# Shaping a minibinder against a four helix bundle protein

The target is a four helix bundle protein from the Patescibacteria group.

Target sequence: MKKIFRFREWPVYQEALNFRNWVIENIVPLIPEEERYELTSQLKRALNSIILNIAEGAYRISDKDFAHFLNNSVTSLNEAVACFDICLKDKYINKNLHAEAITLSNNLAKQLIAFHKSLMR

Starting binder sequence: METLAELSERMESLGLEEPNDFLEMMEAIIATPGASESTKRQARESAAIQRRFMADNGIPERPRR

Here is the predicted structure of the unmutated complex.
């Protein structure tokens, strides 16, 4: 039997949750308290928006509407990447941790893009 | 030996389109010496997610060389 909230079973949704968890565990603790209402707040909003846009797109009647929300998820992921770049530039994180964040970001981006592409077939 | 930066750059040029592609990429991360244990744990969790989805949908894993 299909569940009402099937989007929770999608790999891209679960991956987005895990990505957020990894960033919260590995990046956010290294951002100075002075950034609490600035960079840290922006990063957390971007992470949440990735997930919420996947959920918002679920059960849309048209695949075009759903693709719109997946585009928003990609945009939010770009914002998170920009936050990682700022963290590197301001020396909150080192090059290795930044490369890890970028690698995980690329994986999630590719999954979002592939899912969006499947809707536009 | 591929660094994380080199892997990230290679990923940008790849057409990653299906669960087997994502699974193979997660295994590349796990094999990367510069990846932290936290990152490798994330990659193993991601691989498990892809494998479960593939099993539930009758998608076989691509043969290894």
């Amino acid at each position: 039997m299909k569940k009402i909230f099937r989007f929770r079973e999608w790999p891209v949704y679960q991956e987005a949750l895990n990505f957020r968890n990894w960033v919260i565990e590995n990046i956010v603790p290294l951002i100075p308290e002075e950034e609490r209402y600035e960079l840290t707040s922006q990063l957390k909003r971007a992470l949440n928006s990735i997930i919420l846009n996947i959920a918002e797109g679920a059960y849309r009647i048209s695949d075009k509407d759903f693709a719109h929300f997946l585009n928003n998820s990609v945009t939010s992921l770009n914002e998170a990447v920009a936050c990682f770049d700022i963290c590197l530039k301001d020396k909150y994180i080192n090059k290795n941790l930044h490369a890890e964040a970028i690698t995980l970001s690329n994986n999630l981006a590719k999954q979002l893009i592939a899912f969006h592409k499947s809707l536009m077939r | 030996m591929e660094t994380l930066a080199e892997l990230s750059e290679r990923m940008e040029s790849l057409g990653l389109e299906e669960p087997n592609d994502f699974l193979e990429m997660m295994e590349a991360i796990i094999a990367t010496p510069g990846a932290s244990e936290s990152t490798k744990r994330q990659a193993r969790e991601s691989a498990a997610i892809q494998r479960r989805f593939m099993a539930d949908n009758g998608i076989p894993e691509r043969p290894r060389r």

All structures and binding changes here are computed rather than measured, and reflect how a structure prediction model rates each variant's interface.

## Helix 3 and its neighbors

Design 1 makes the swap I49V in the binder's helix 3, and predicted affinity decreases. In the starting binder, I49 rests against target P11 and Q14. Valine is one carbon shorter and may fill that spot less well, but the model cannot place this variant reliably. The start remains the parent, the best design so far and the base for the next swaps.

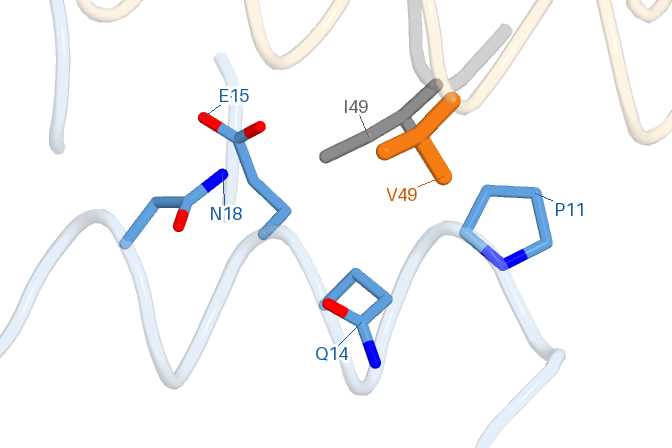
I49V beside target P11, Q14, E15 and N18, with the old side chain gray, the new one orange and target residues blue. Throughout, dashed lines are the polar contacts of just the one model drawn; the description keeps to bonds found in a majority of the models.

Design 2, M11F + I49S, ranks worse than the parent. Binder M11, in helix 1, lies across target T103, N106 and N107. Phenylalanine replaces its flexible chain with a rigid ring, while serine strips most of the nonpolar surface from position 49. No dependable binding arrangement emerges, and either swap could be responsible.

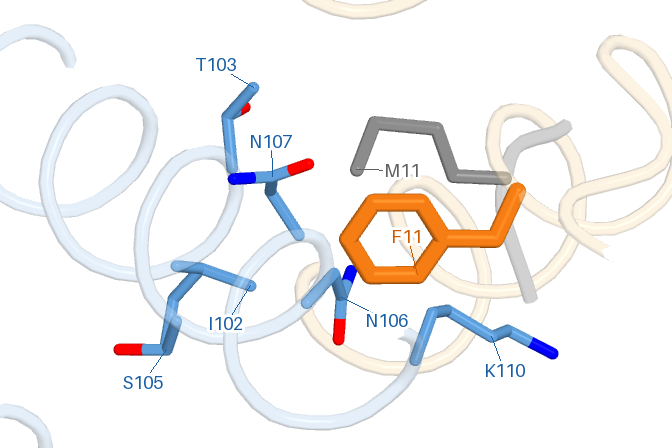
M11F laid onto the parent's pose, near target T103, N106, N107 and K110.

With M11I + Q42F, design 3, computed binding goes up. In helix 3, Q42 hydrogen-bonds to the backbone of target N18 and touches N18, W22 and L104. F42 gives up the bond, keeps those neighbors and adds target F19, so a ring plausibly suits this largely aromatic, nonpolar patch. I11 keeps only target N106. Elsewhere, binder E12 gains a hydrogen bond to N106, and binder S38 loses one to W22. Neither swap can take sole credit, and both carry forward.

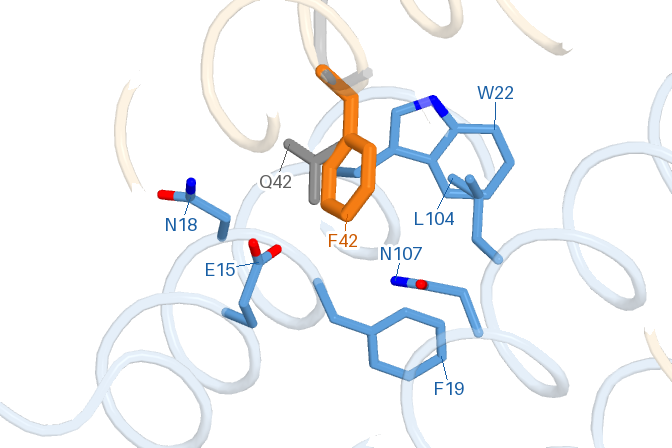
Q42F among target N18, F19, W22 and L104.

Design 4 introduces S36E, and predicted affinity decreases sharply. Binder S36, in the loop before helix 3, hydrogen-bonds to target E100 through both backbone and side chain. Glutamate would remove the hydroxyl donor and set one negative charge beside another. That is a likely cause, though the variant's placement is too uncertain to show it.

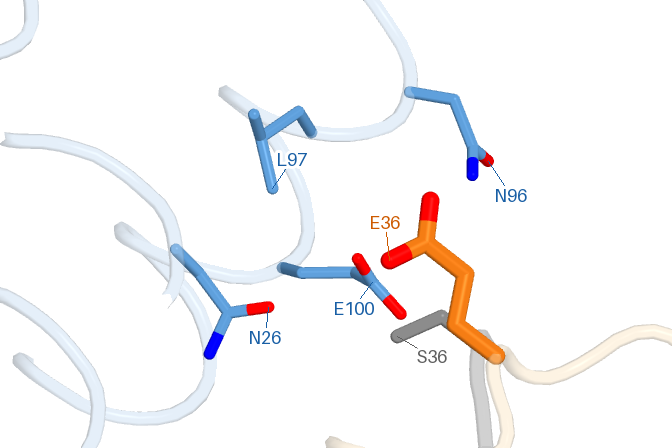
S36E laid onto the parent's pose, with target N26, N96, L97 and E100.

I29Y + F42I, design 5, ranks far worse. The parent's I29, in helix 2, leans on target T103, and its F42 covers the patch around target F19 and W22. Tyrosine may crowd the first site, or isoleucine may underfill the second. With no trustworthy structure for the variant, both remain guesses.

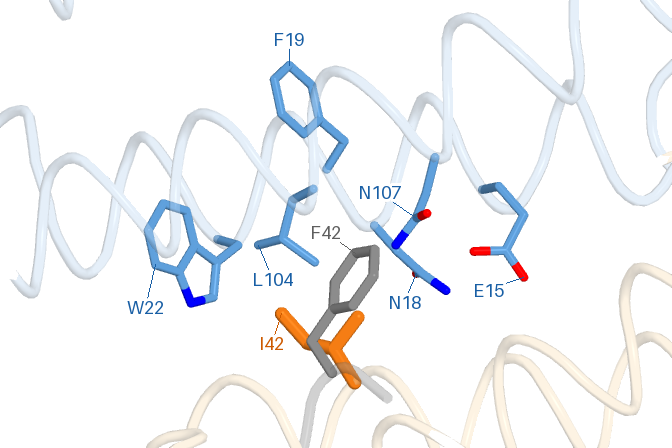
F42I with target N18, F19, W22 and L104.

In design 6, A43G is predicted to be beneficial, and it joins the parent. Neither alanine nor glycine at this helix 3 position holds a steady contact with the target, although binder L7 now meets target T103. Glycine usually destabilizes a helix, and the local contacts do not explain the gain.

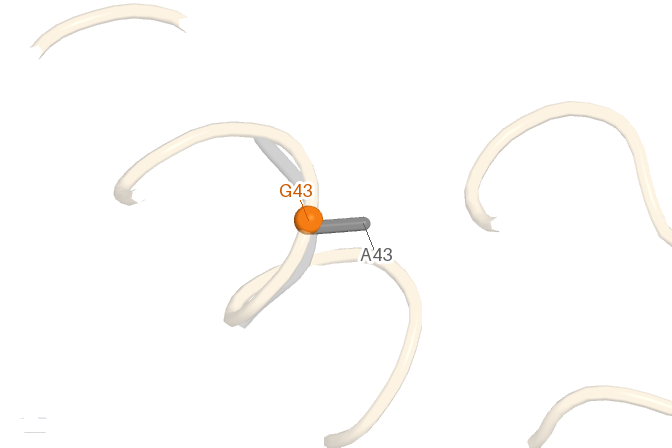
A43G, with no target residue close enough to draw.

## Helix 1 and the edges of the interface

Design 7 combines L4I + I49Y, and computed binding goes down. In helix 1, I4 keeps leucine's contacts with target A99 and E100 and adds packing and a backbone hydrogen bond with T103. Y49 retains target P11 and Q14 and reaches E9, bonding to its backbone. Binder F42 gains target E15, while binder I29 loses T103. Added contacts evidently do not guarantee a better prediction.

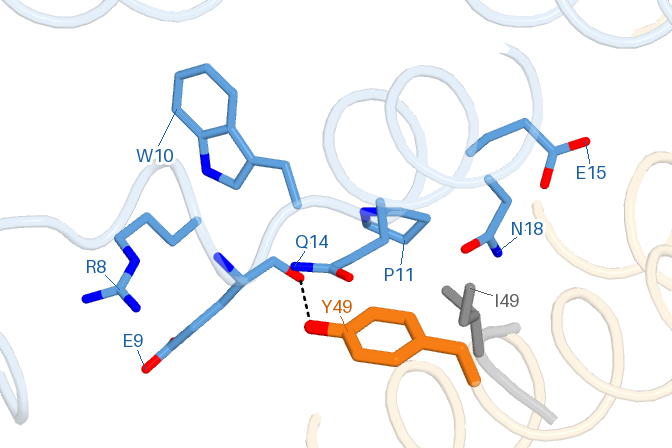
I49Y near target E9, P11 and Q14.

Design 8 takes L4I alone, which is predicted to be neutral, so the parent keeps L4. The branched isoleucine again adds the contacts with target T103, and binder S8 gains a backbone hydrogen bond to target N106. This points to I49Y as the liability in design 7, perhaps because its ring fits less well than isoleucine.

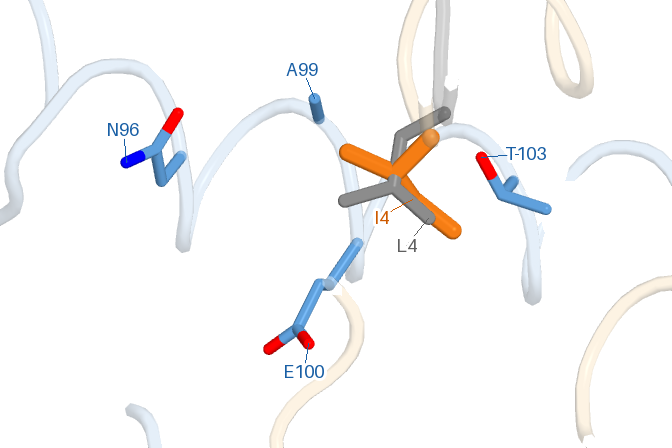
L4I with target N96, A99, E100 and T103.

S8I + M26L, design 9, is computed to be strongly unfavorable. The parent's small, polar S8 sits against target T103 and hydrogen-bonds to N106, which an isoleucine side chain cannot do. The binder shifts: I8 lands on target Y59, and binder L4 and L7 lose their hold on A99, E100 and T103. In helix 2, M26 rests on target N107, whereas L26 only grazes E15 and N107. Helix 1 seems dislodged, though either swap may contribute.

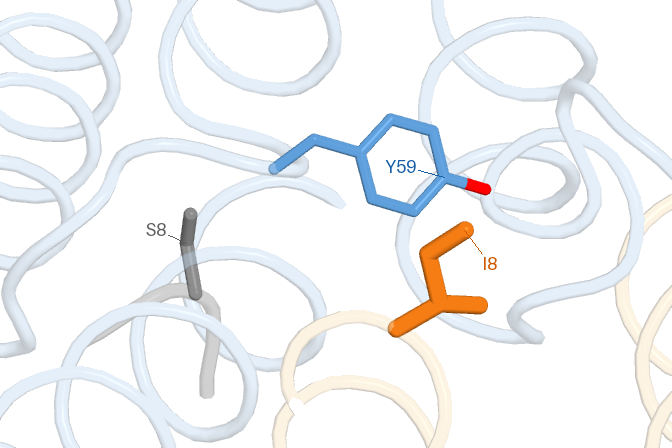
S8I near target Y59, with the old binder laid onto the new pose.

Predicted affinity decreases with S38R in design 10. Early in helix 3, S38 hydrogen-bonds to target N26. Arginine keeps that bond and adds packing against the same residue, so the contacts leave the loss unexplained. One possibility is the cost of ordering a long, charged chain where a short one suffices.

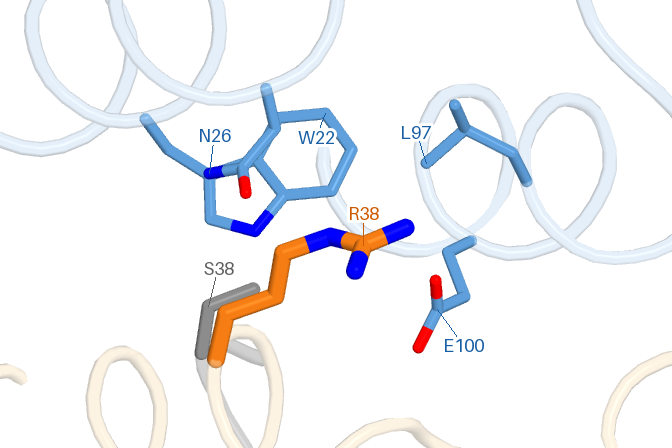
S38R beside target W22, N26, L97 and E100.

Design 11, S8Y + E12A, ranks far worse. Both parent residues hydrogen-bond to target N106, and E12 also makes a backbone bond to target K110. In the variant the binder moves, Y8 meets target K117, and A12 has no lasting partner. Binder L4 and L7 again lose their contacts. Together, the two polar side chains may keep helix 1 in register.

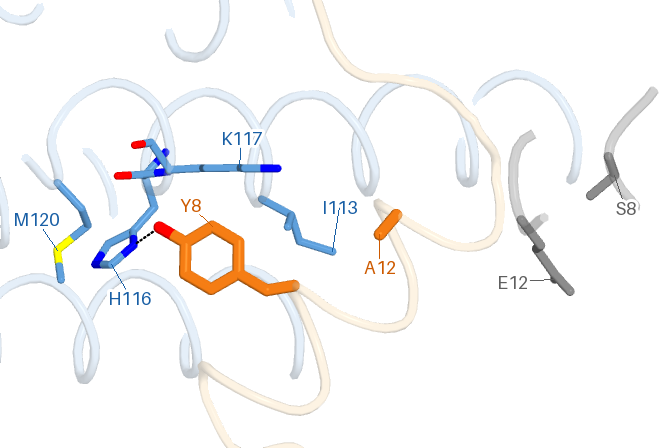
S8Y + E12A near target I113, H116, K117 and M120, with the old binder laid onto the new pose.

Computed binding goes down steeply for design 12, S38V + F53M. Valine still touches target N26 but lacks the hydroxyl for serine's hydrogen bond. At the other end of helix 3, methionine takes over phenylalanine's contact with target P11. Aromatic rings stack well on proline, so the lost ring, the lost bond or both could matter.

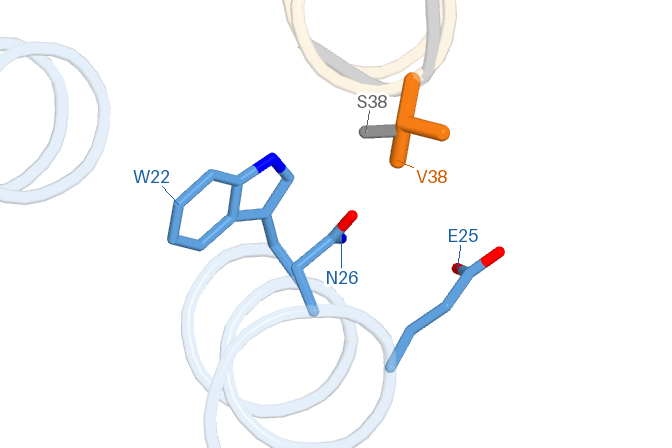
S38V with target W22, E25 and N26.

Design 13, I11L + F22I, is predicted to be highly deleterious. Binder position 11 trades its packing against target N106 for a backbone hydrogen bond to K110. In helix 2, F22 spans target K110 and Q111, but I22 reaches only Q111. Binder L4 also loses target A99. A broad ring may be needed to cover the lysine's hydrocarbon stem, although the swaps are not separated.

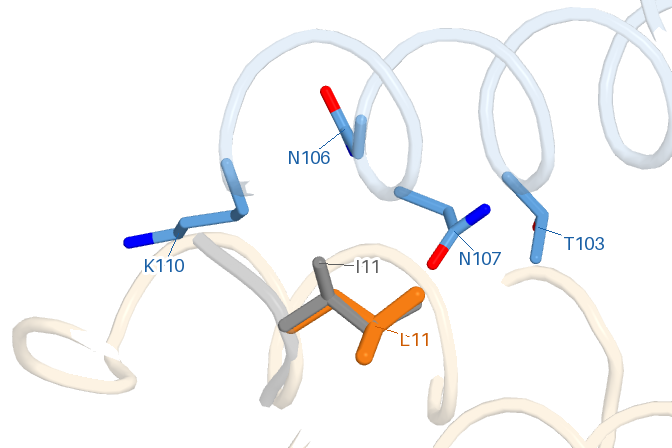
I11L among target T103, N106, N107 and K110.

With I49W, design 14 ranks worse. Tryptophan keeps target Q14 but loses P11, which binder Q50 now touches. Other binder contacts rearrange: F42 exchanges target W22 for E15, I29 moves from T103 to N107, and M26 leaves N107. Since both smaller and larger residues fare worse at 49, isoleucine appears to be about the size this spot accepts.

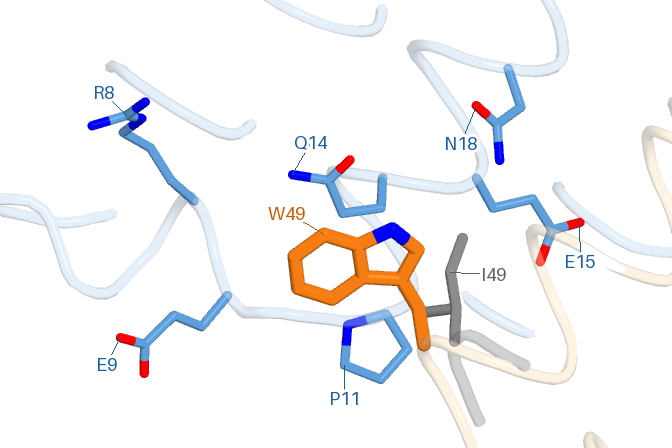
I49W near target E9, P11, Q14 and E15.

## Around target N18 and the T103 to Q111 stretch

Design 15 brings M25I + E45R, and predicted affinity increases. Binder position 25, in helix 2, only brushes target N107 before and after. In helix 3, E45 hardly reaches target N18, whereas R45 lies against it, and binder F42 gains a backbone hydrogen bond to N18. Arginine's longer reach is a plausible explanation, but it is not tested alone. Both swaps enter the parent.

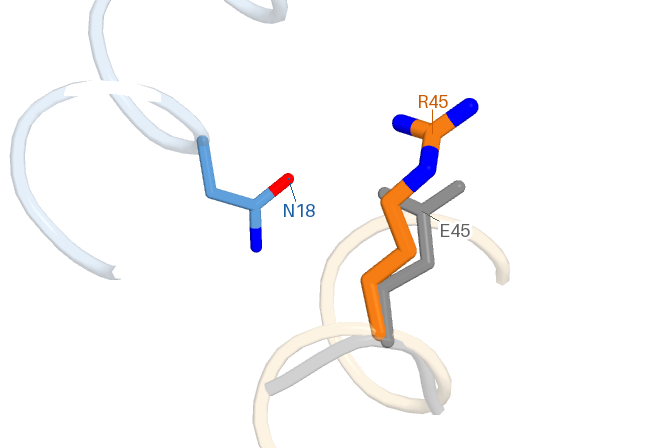
E45R beside target N18.

L14V + I25L, design 16, is computed to be very unfavorable. Binder loop residue 14 keeps its backbone bond to target K110, and L25 sits more firmly on target N107 than I25 does. The losses appear in helix 1, where S8 stops packing against target T103, and E12 loses its packing with N106 and its backbone bond to K110. These conservative swaps may disturb how the binder's own helices fit together.

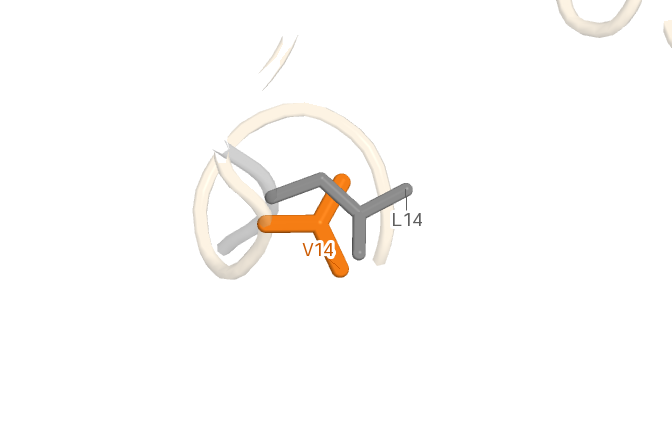
L14V, with no target residue within drawing range.

In design 17, S8Y + F42Q, computed binding goes down sharply. Y8 touches target I102 and N106 but lacks serine's hydrogen bond. Q42 bonds to the backbone of target N18 and keeps W22, yet loses F19 and L104. Binder M26 and I29 also lose contacts, and the salt bridge from binder R41 to target E25 disappears. The result fits a preference for serine at 8 and a ring at 42, without isolating either.

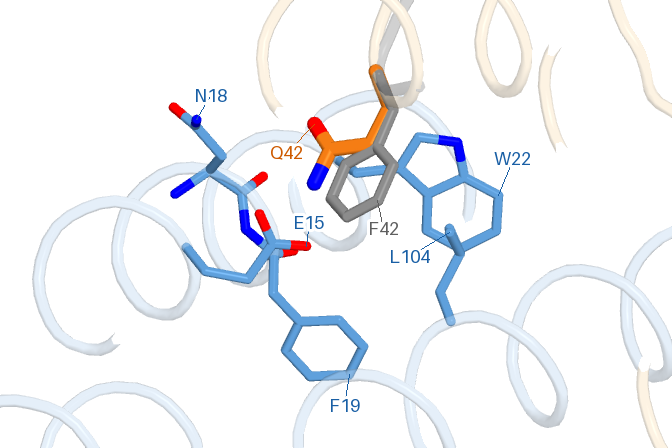
F42Q among target N18, F19, W22 and L104.

Design 18, L7D + I25S, ranks far worse. Binder L7 rests on target T103, while D7 finds no stable contact. S25, like I25, only skims target N107. The binder shifts, separating its L4 from target E100 and its S8 from T103 and N106. Making two hydrophobic positions polar may weaken the binder's core as well as its interface.

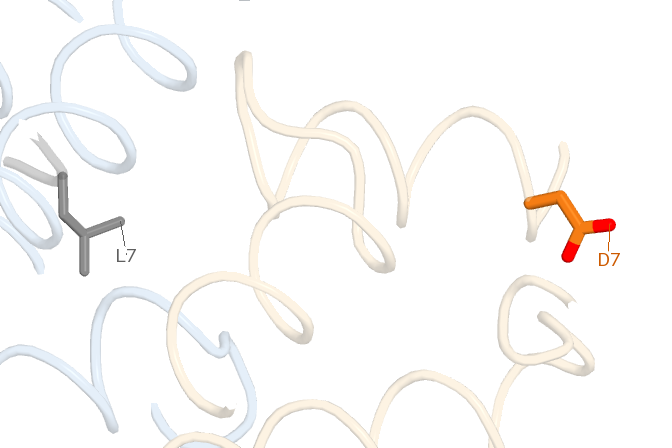
L7D, with the old binder laid onto the new pose and no target residue near enough to draw.

Design 19, L4I + Q50H, is computed to be favorable, and both swaps are kept. This parent's L4 touches only target E100, and I4 adds A99 and T103, including a backbone bond to T103. In helix 3, Q50 hydrogen-bonds to target E15 and Q111, while H50 keeps only Q111. Target E15 now meets binder F42 instead of I49, and binder G34 loses its backbone bond to target N96. Because L4I is neutral on an earlier parent, the gain may come from histidine or from the combination.

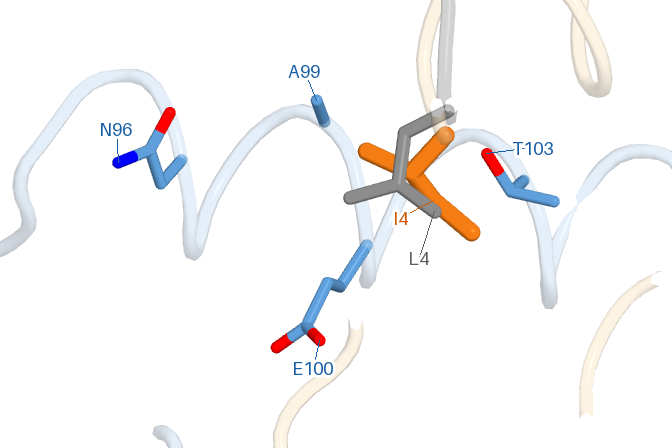
L4I beside target N96, A99, E100 and T103.

## What this target wants from a binder

Design 19 is the best overall and ranks far better than the start, with a confidently predicted interface. It carries L4I + M11I + M25I + Q42F + A43G + E45R + Q50H.

Final binder sequence: METIAELSERIESLGLEEPNDFLEIMEAIIATPGASESTKRFGRRSAAIHRRFMADNGIPERPRR

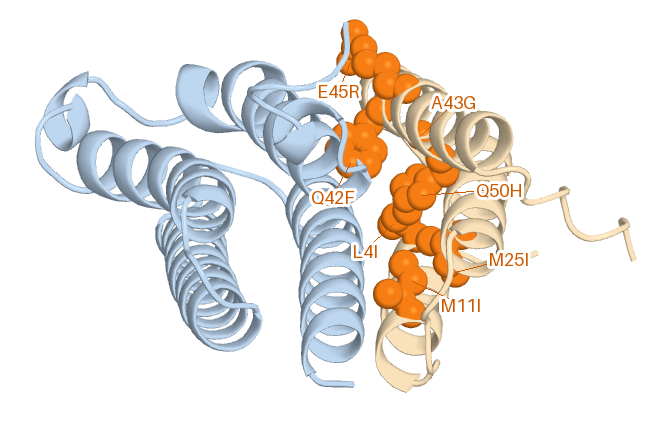
The whole final complex, with the target pale blue, the binder pale orange and side chains that differ from the start as orange spheres.

The predictions favor closely fitted nonpolar side chains interspersed with small hydrogen-bonding ones. On binder helix 3, that means an aromatic F42 against target F19, W22 and L104, a medium-sized I49 on P11 and Q14, and F53 on P11. Binder R45 packs against target N18, H50 bonds to Q111, and R41 pairs with E25. Serines at binder 36 and 38 supply bonds to target E100 and N26.

Along the target's A99 to Q111 stretch, the favored binder has aliphatic residues at 4, 7 and 11, polar S8 and E12 bonding to target N106, and the F22 ring over K110 and Q111. Many of these preferences rest on paired swaps and remain tentative.

The predictions argue against an acid at binder 36 facing target E100, arginine at 38, and shrinking or enlarging I49. Designs with a bulky residue at 8, or with polar residues at both 7 and 25, also rank far worse. Positions outside the contact surface deserve attention too, since A43G raises predicted affinity with no steady target contact of its own.